# A helical minibinder against a Pseudomonas acetyltransferase

The target is an acetyltransferase from Pseudomonas, or possibly one domain of it.

Target sequence: MPDRGRPHGRGSGHLIHRPLATAPDPDDASPDHCWLMRRDLTAAIPLAPWPPGVTCVSLTPRHSLQAHSLLTQSHLLEDGQWLHHPDWLDAFEHNPEFDRSRCFVAIDSDRVVGVITCWTSAFIKDLAVYPDYRNRGIGAALLHHLFVHLKRCGEAAVDLKVMENNQVARRLYEKSDLSYVARLAVMRN

Starting binder, 67 residues: MTKKEIYFAILRENVKEQLDYLEKEGFMREAVAELVEKLKEKNFSPDEVFKLVQEAEKLIEKFFEEQ

Co-folded model of the target and the binder:
Amino acid sequence: MPDRGRPHGRGSGHLIHRPLATAPDPDDASPDHCWLMRRDLTAAIPLAPWPPGVTCVSLTPRHSLQAHSLLTQSHLLEDGQWLHHPDWLDAFEHNPEFDRSRCFVAIDSDRVVGVITCWTSAFIKDLAVYPDYRNRGIGAALLHHLFVHLKRCGEAAVDLKVMENNQVARRLYEKSDLSYVARLAVMRN
Amino acid sequence: MTKKEIYFAILRENVKEQLDYLEKEGFMREAVAELVEKLKEKNFSPDEVFKLVQEAEKLIEKFFEEQ
Repeated sequence: MPDRGRPHGRGSGHLIHRPLATAPDPDDASPDHCWLMRRDLTAAIPLAPWPPGVTCVSLTPRHSLQAHSLLTQSHLLEDGQWLHHPDWLDAFEHNPEFDRSRCFVAIDSDRVVGVITCWTSAFIKDLAVYPDYRNRGIGAALLHHLFVHLKRCGEAAVDLKVMENNQVARRLYEKSDLSYVARLAVMRN
Repeated sequence: MTKKEIYFAILRENVKEQLDYLEKEGFMREAVAELVEKLKEKNFSPDEVFKLVQEAEKLIEKFFEEQ
């Protein structure tokens, strides 16, 4: 599925308007652009500690309602096209782009407090953290857990896309050693 | 609404949608009907919502194992 975007069309999608590894200041961020970011996995990846009481497990149907609820809230679906839970779960279980071994949830006291999903192509699809647990290192821990796993799988790099105006997510990714690769116009359907 | 209230509203709707789906499929009719009845309660505490969710998630897991 292509990136979800604003209803406002931009007819040209060019990869090169700024030097790689450089993004505009927050005040200049465009709502019509996103960035491809990449982390190199060939060097050693230090493990990030989990907050006390938080564990990481695979995303399975057992956790699906809570995981989907976090992703739904995180996306704030403006175009109304986010999948209902049964359709989302079916797509997750049967879509060849999803690899369950690359999808994880963070658990505290039997509650899902974070979720990360990643495609078989080593592309991070979703990352969300429960509001009360934000700024406790769970996002970074989920990312680093996935990086170690992907390195063990033989992946040389991991990619994601982030909206240019999403400064909170961009700060997390920069601190997690992702670098900017390309600026993309948000595509409209 | 606060971010937590939004989360719980979404979570409750997801439970409802999944139970409606399982009911339509005829999966474990008595267990699903019991959870649908519990869902009609209007003043759930967060702990009550999580308990209902956990019960529904067990049914979802079993449904996909049996497909």

The site is largely helical, centred on target residues Leu65 to Gln73 and bordered by Arg62, His84 to Glu93, Arg111 and Tyr130 to Arg134. The binder meets it with helices 1 and 3. All structures and outcomes here come from computation, and no affinity has been measured.

Each step mutates the current lead, initially the starting binder. Mutated residues always belong to the binder, and the residues they contact to the target.

## The central helix and the histidine edge

We begin with Leu11Ile and Glu61Trp. Leu11, on helix 1, packs against Leu65, Gln66 and Ser69, while Glu61, on helix 3, forms a salt bridge with Arg62. The variant is predicted to bind far less tightly than the current lead. Its pose is too uncertain to read, but altered central packing or the lost charge pair could be responsible.

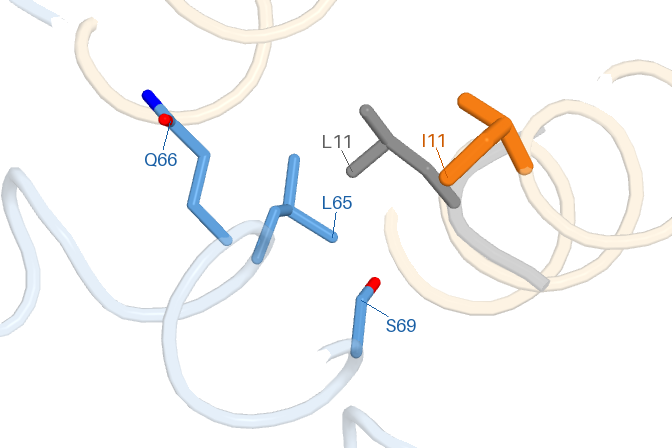
Leu11Ile laid onto the earlier pose beside Leu65, Gln66 and Ser69, with the old side chain gray, the new one orange and target residues blue. These views use one predicted model apiece and draw its polar contacts as dashes; the discussion ignores those that don't recur across predictions.

Next come Glu17Trp and Gln54Met. Glu17 hydrogen-bonds to His84 and rests against Pro86, whereas Gln54 only grazes Asp110. Given these mutations, the binder is expected to bind much worse. No reliable pose emerges, though tryptophan cannot accept a hydrogen bond as glutamate does.

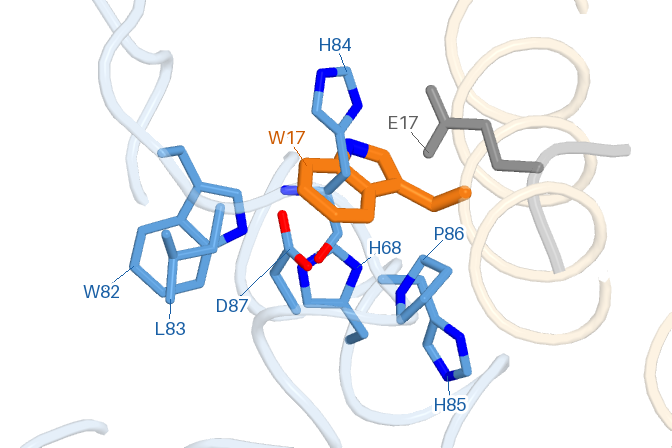
Glu17Trp on the earlier pose, near His84, His85 and Pro86.

Lys3Pro and Gln18Gly both fall in helix 1. Lys3 contacts Pro131 and makes a backbone hydrogen bond to Gln73, and Gln18 hydrogen-bonds to His85. The pair is predicted to reduce affinity sharply. The pose is unresolved, but glycine removes a bonding side chain, and both replacements can unsettle a helix.

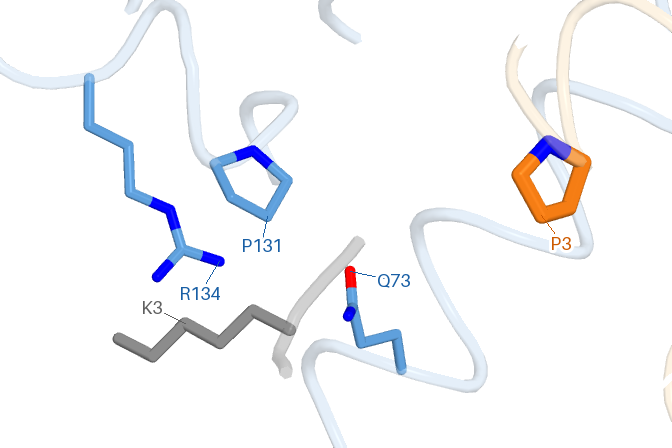
Lys3Pro on the earlier pose, with Gln73, Pro131 and Arg134.

Gln18Lys changes the same partner of His85, and Asp47Glu lengthens the acid paired with Arg111. This form performs far worse than the current lead in the prediction. Without a dependable pose, I can only suggest that His85 prefers the amide or that the salt bridge is sensitive to length.

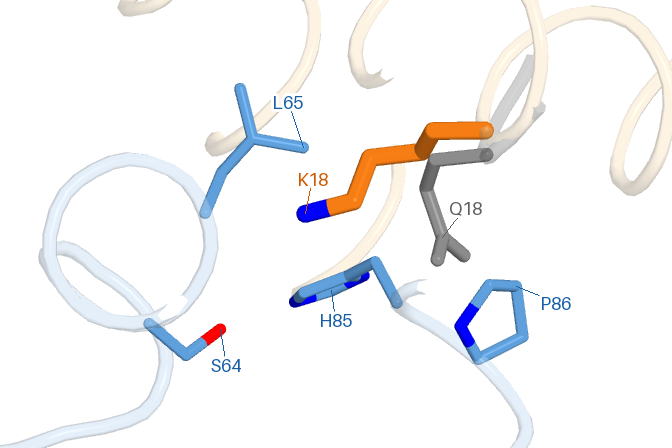
Gln18Lys with Ser64, Leu65, His85 and Pro86.

Asn14Ser and Glu61Asp shorten two polar side chains. Asn14 hydrogen-bonds to His68 and Ser69 and leans on His85, and Glu61 pairs with Arg62. The result is a much worse predicted binder, with no trustworthy pose. Either replacement may fall short of its partners.

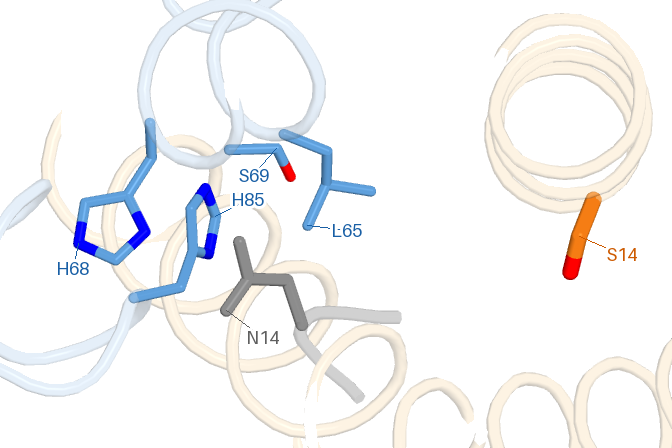
Asn14Ser on the earlier pose, among Leu65, His68, Ser69 and His85.

## The aromatic contacts and the charged rim

Tyr7Phe takes the hydroxyl from a ring lying against Ser69, Leu70 and Tyr130, while Glu17Gln neutralizes the partner of His84. The complex is expected to be far weaker than the current lead's. The placement is uncertain, and either the hydroxyl or the charge could matter.

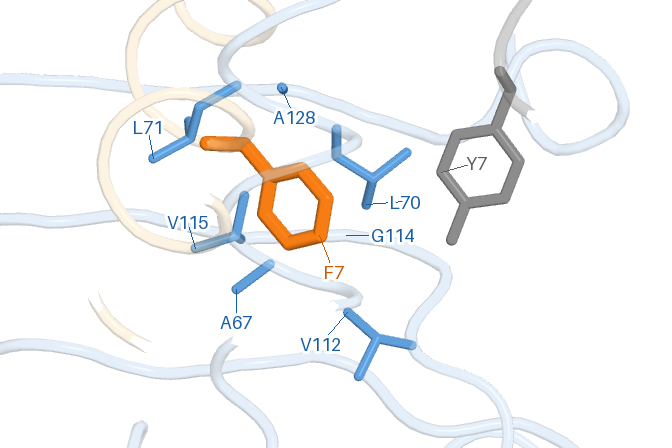
Tyr7Phe on the earlier pose, near Ala67, Leu70, Leu71 and Val112.

Glu17Gln returns, now with Lys58Tyr. Glu17 bonds to His84, and Lys58 lies against Arg62. With these mutations, the binder is predicted to bind worse than the current lead, though less drastically than in the previous step. It too lacks a clear pose. The shared mutation suggests that an acid suits His84, without isolating the effect.

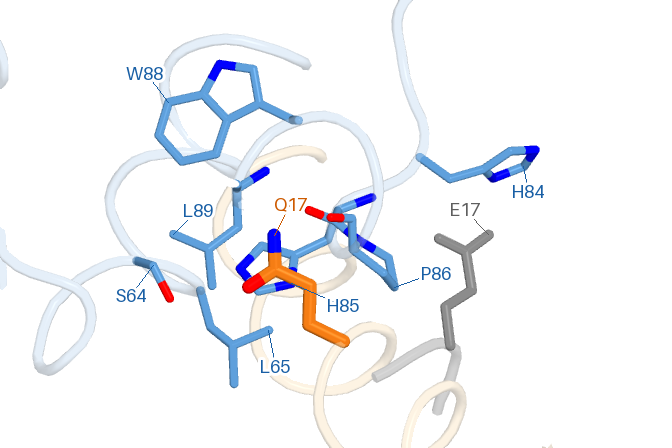
Glu17Gln on the earlier pose, near His84, His85, Pro86 and Trp88.

Lys4Phe and Phe64Leu act at opposite ends of the interface. Lys4 touches Tyr130 and forms a salt bridge with Asp132, and Phe64 packs against Leu89 and Glu93. Together they are predicted to reduce affinity. The model cannot place the variant securely, but it gives up both a charge pair and the ring at position 64.

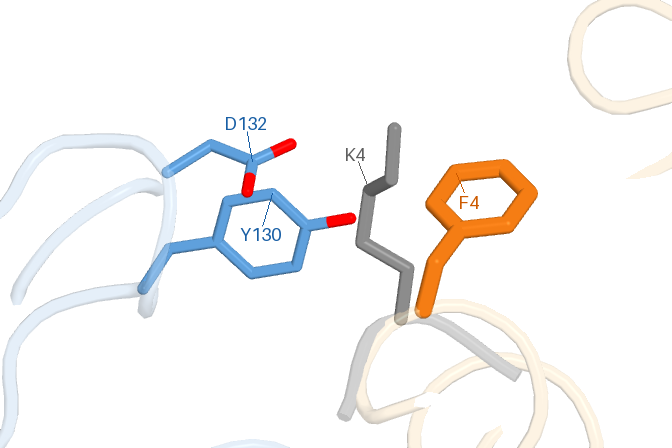
Lys4Phe beside Tyr130 and Asp132.

Phe8Trp enlarges a residue that just brushes Tyr130, and Lys58Glu reverses the charge beside Arg62. This form is modelled to perform far worse than the current lead, with no settled pose. An acid might be expected to suit arginine, and the contacts do not explain the loss.

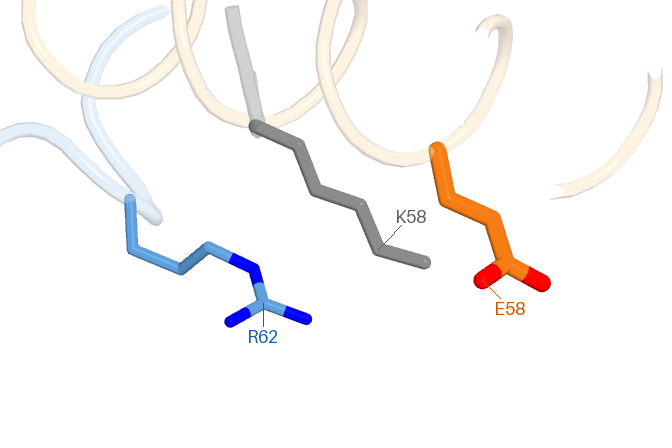
Lys58Glu on the earlier pose, beside Arg62.

Lys4Arg keeps the positive charge facing Asp132, while Asn14Ala removes the amide bonded to His68 and Ser69. They make for a much worse predicted binder. The pose is unreliable. I suspect the lost hydrogen bonds, although arginine may contribute.

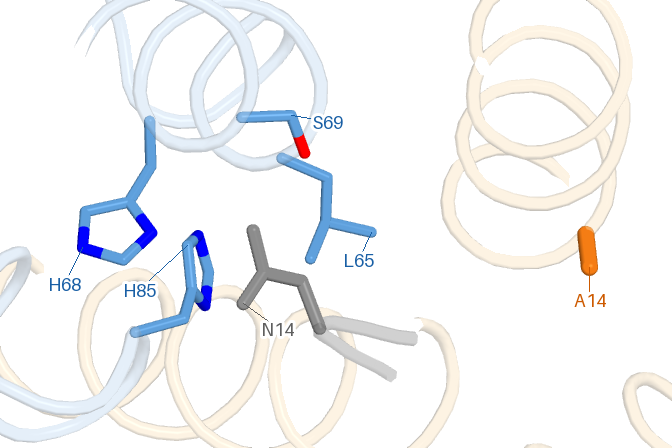
Asn14Ala on the earlier pose, with Leu65, His68, Ser69 and His85.

Now take Lys3Glu and Phe64Tyr. Lys3 holds its positive charge close to Arg134, and Phe64 sits against Leu89 and Glu93. This variant is predicted to bind more tightly, and both mutations pass into the current lead. Glu3 keeps the backbone bond to Gln73, packs against Leu77 and Pro131, and forms a salt bridge with Arg134. Tyr64 now rests on the target's Pro61. Turning repulsion into attraction is a plausible cause, but the two mutations cannot be separated.

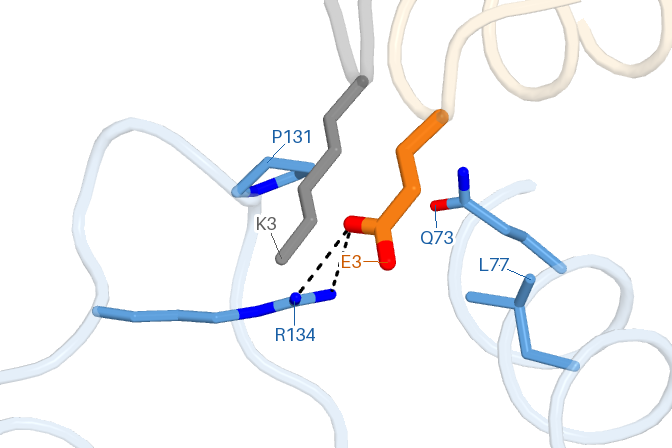
Lys3Glu with Gln73, Leu77, Pro131 and Arg134.

## Helix 3 and the neighbouring face of helix 1

Phe50Leu replaces a ring packed against Gln66 and Arg111, and Gln54Ile replaces an amide at the fringe of Asp110. With these, the binder is expected to bind far worse. No firm pose is found. Leucine may cover the arginine less well than a flat ring, and isoleucine offers aspartate no polar partner.

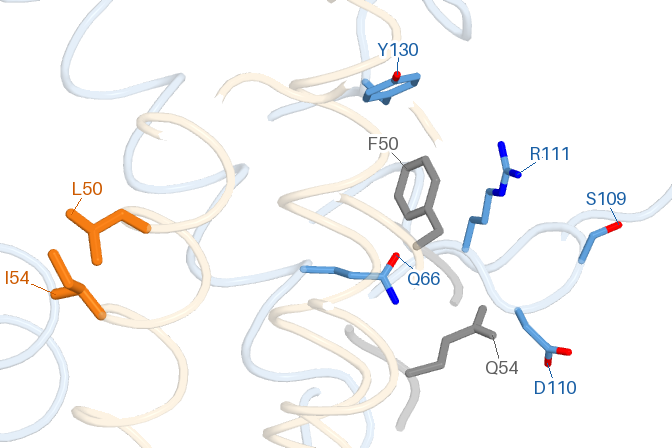
Phe50Leu and Gln54Ile on the earlier pose, near Gln66, Asp110, Arg111 and Tyr130.

Val15Ile and Val53Ala both concern the target's Leu65, which Val15 skims and Val53 packs against. The pair is predicted to enhance affinity greatly, and both join the current lead. Ile15 still only skims Leu65, and Ala53 touches Leu65 and Gln66 lightly. Elsewhere on the binder, Phe50 gains packing on Tyr130 and Glu57 on Gln66. Perhaps alanine, small and comfortable in a helix, lets helix 3 settle better, though Ile15 may share the credit.

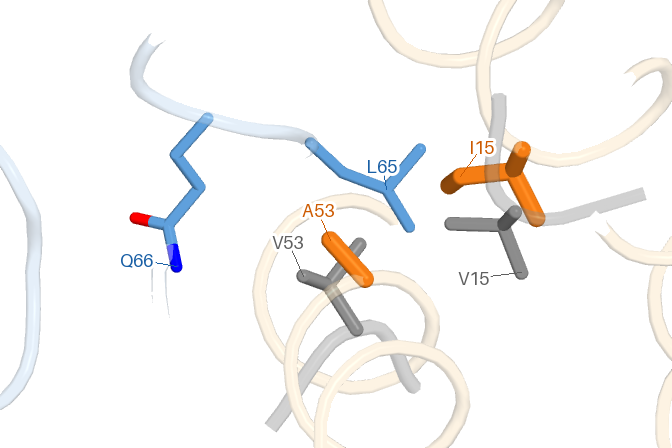
Val53Ala and Val15Ile beside Leu65 and Gln66.

Asn14Asp is then combined with Phe50Leu. In the current lead, Asn14 bonds to Ser69 and leans on His85, and Phe50 lies against Arg111 and Tyr130. This form performs far worse in the prediction, and its pose is doubtful. Aspartate has asparagine's shape but cannot donate a side-chain hydrogen bond, and the ring is gone too.

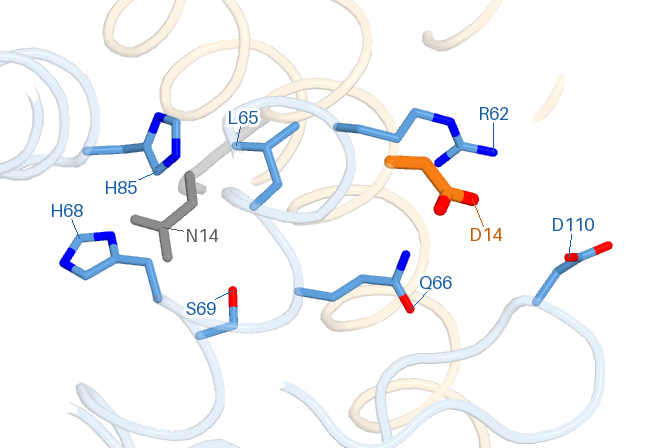
Asn14Asp on the earlier pose, near Leu65, His68, Ser69 and His85.

Asn14Thr and Gln54Ile remove two amides: Asn14 bonds to Ser69, and Gln54 now bonds to the backbone of Asp110. They make for a much worse predicted binder, without a credible pose. Threonine may not reproduce asparagine's reach, and isoleucine's side chain cannot hydrogen-bond at all.

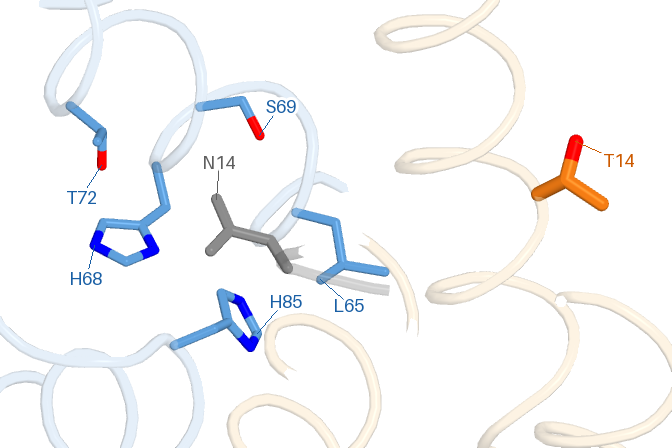
Asn14Thr on the earlier pose, with His68, Ser69, Thr72 and His85.

Pairing Asn14Thr with Phe50Leu alters the contact with Ser69 and the packing on Arg111 and Tyr130. The complex is computed to be far weaker than the current lead's, and its geometry is unclear. Keeping Gln54 does not rescue Thr14, but the missing ring confounds the comparison.

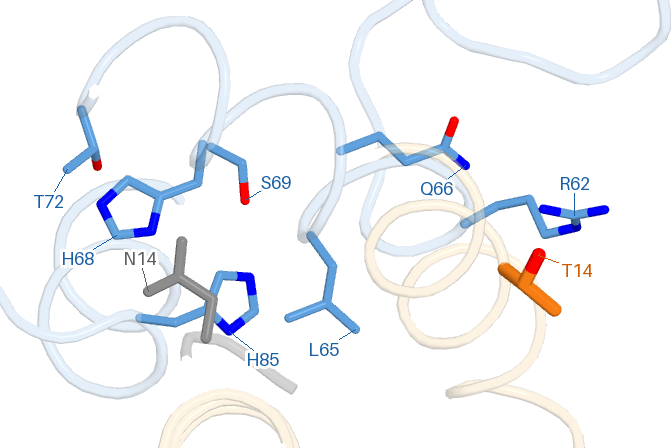
Asn14Thr on the earlier pose, near Arg62, Leu65, His68, Ser69 and His85.

Ile15Leu reshapes the light contact with Leu65, and Phe50Asn puts a small polar group where the ring meets Arg111 and Tyr130. This binder is expected to bind much worse. There is no secure pose, but asparagine, like leucine, lacks the aromatic face that this patch seems to favor.

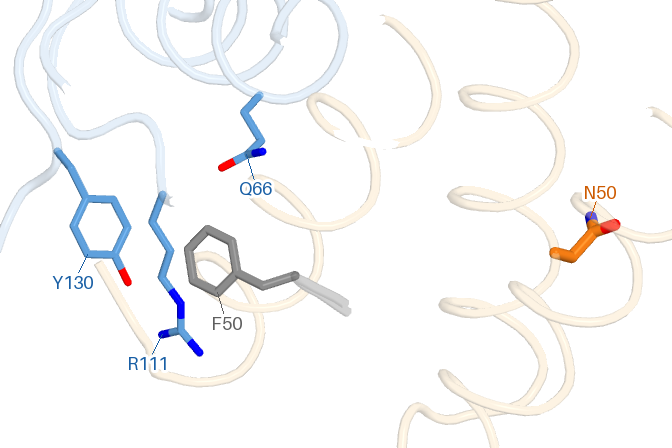
Phe50Asn on the earlier pose, with Gln66, Arg111 and Tyr130.

Glu3Asp shortens the acid paired with Arg134, and Ala53Gln enlarges the residue just touching Leu65 and Gln66. These are predicted to reduce affinity steeply. With the pose undetermined, a strained salt bridge and crowding at position 53 are both reasonable guesses.

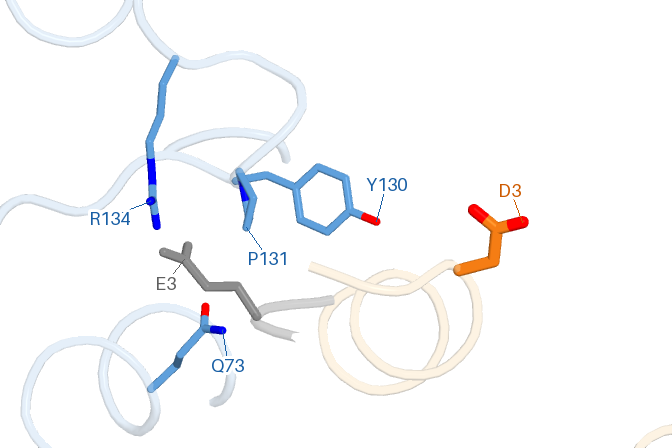
Glu3Asp on the earlier pose, with Gln73, Tyr130, Pro131 and Arg134.

## The whole interface

The best design overall carries Lys3Glu, Val15Ile, Val53Ala and Phe64Tyr. It has a confidently modelled interface and is predicted to bind far better than the starting binder.

Final sequence: MTEKEIYFAILRENIKEQLDYLEKEGFMREAVAELVEKLKEKNFSPDEVFKLAQEAEKLIEKFYEEQ

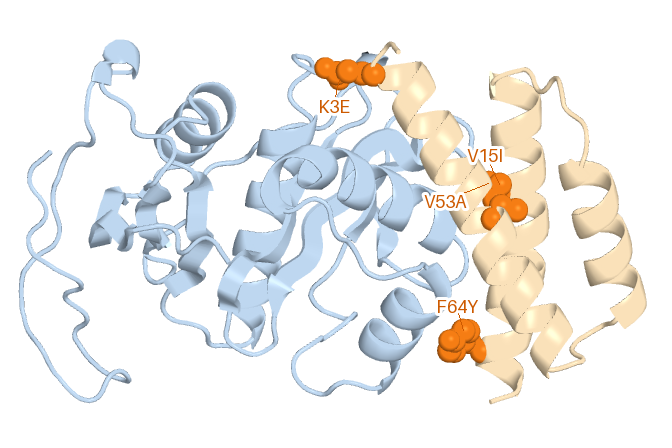
The final complex, with the target pale blue, the binder pale orange and the side chains that differ from the start as orange spheres.

Because mutations came in pairs, preferences at single positions remain inferences. On binder helix 1, the predictions favor charges that complement the target: Glu3 against Arg134 and Lys4 against Asp132. Tyr7, Ile10 and Leu11 supply bulky packing along the central target helix, and Ile15 lies lightly against Leu65. The polar contacts appear to need amides at 14 and 18, for Ser69 and His85, and glutamate at 17 for His84.

On helix 3, the predictions favor Asp47 against Arg111, an aromatic ring at 50, a small residue at 53 and glutamine at 54 for the backbone of Asp110. Glu57, never mutated, pairs with Arg62 and bonds to the backbone of Leu65 and Gln66. Glu61 packs on Arg62, and Tyr64 finishes against the target's Pro61, Leu89 and Glu93.

The models argue against a positive charge beside Arg134, helix breakers in helix 1, bulk at 53 and loss of the ring at 50. Even conservative swaps deserve caution, since every variant that replaced Asn14, Glu17 or Gln18 is predicted to bind worse.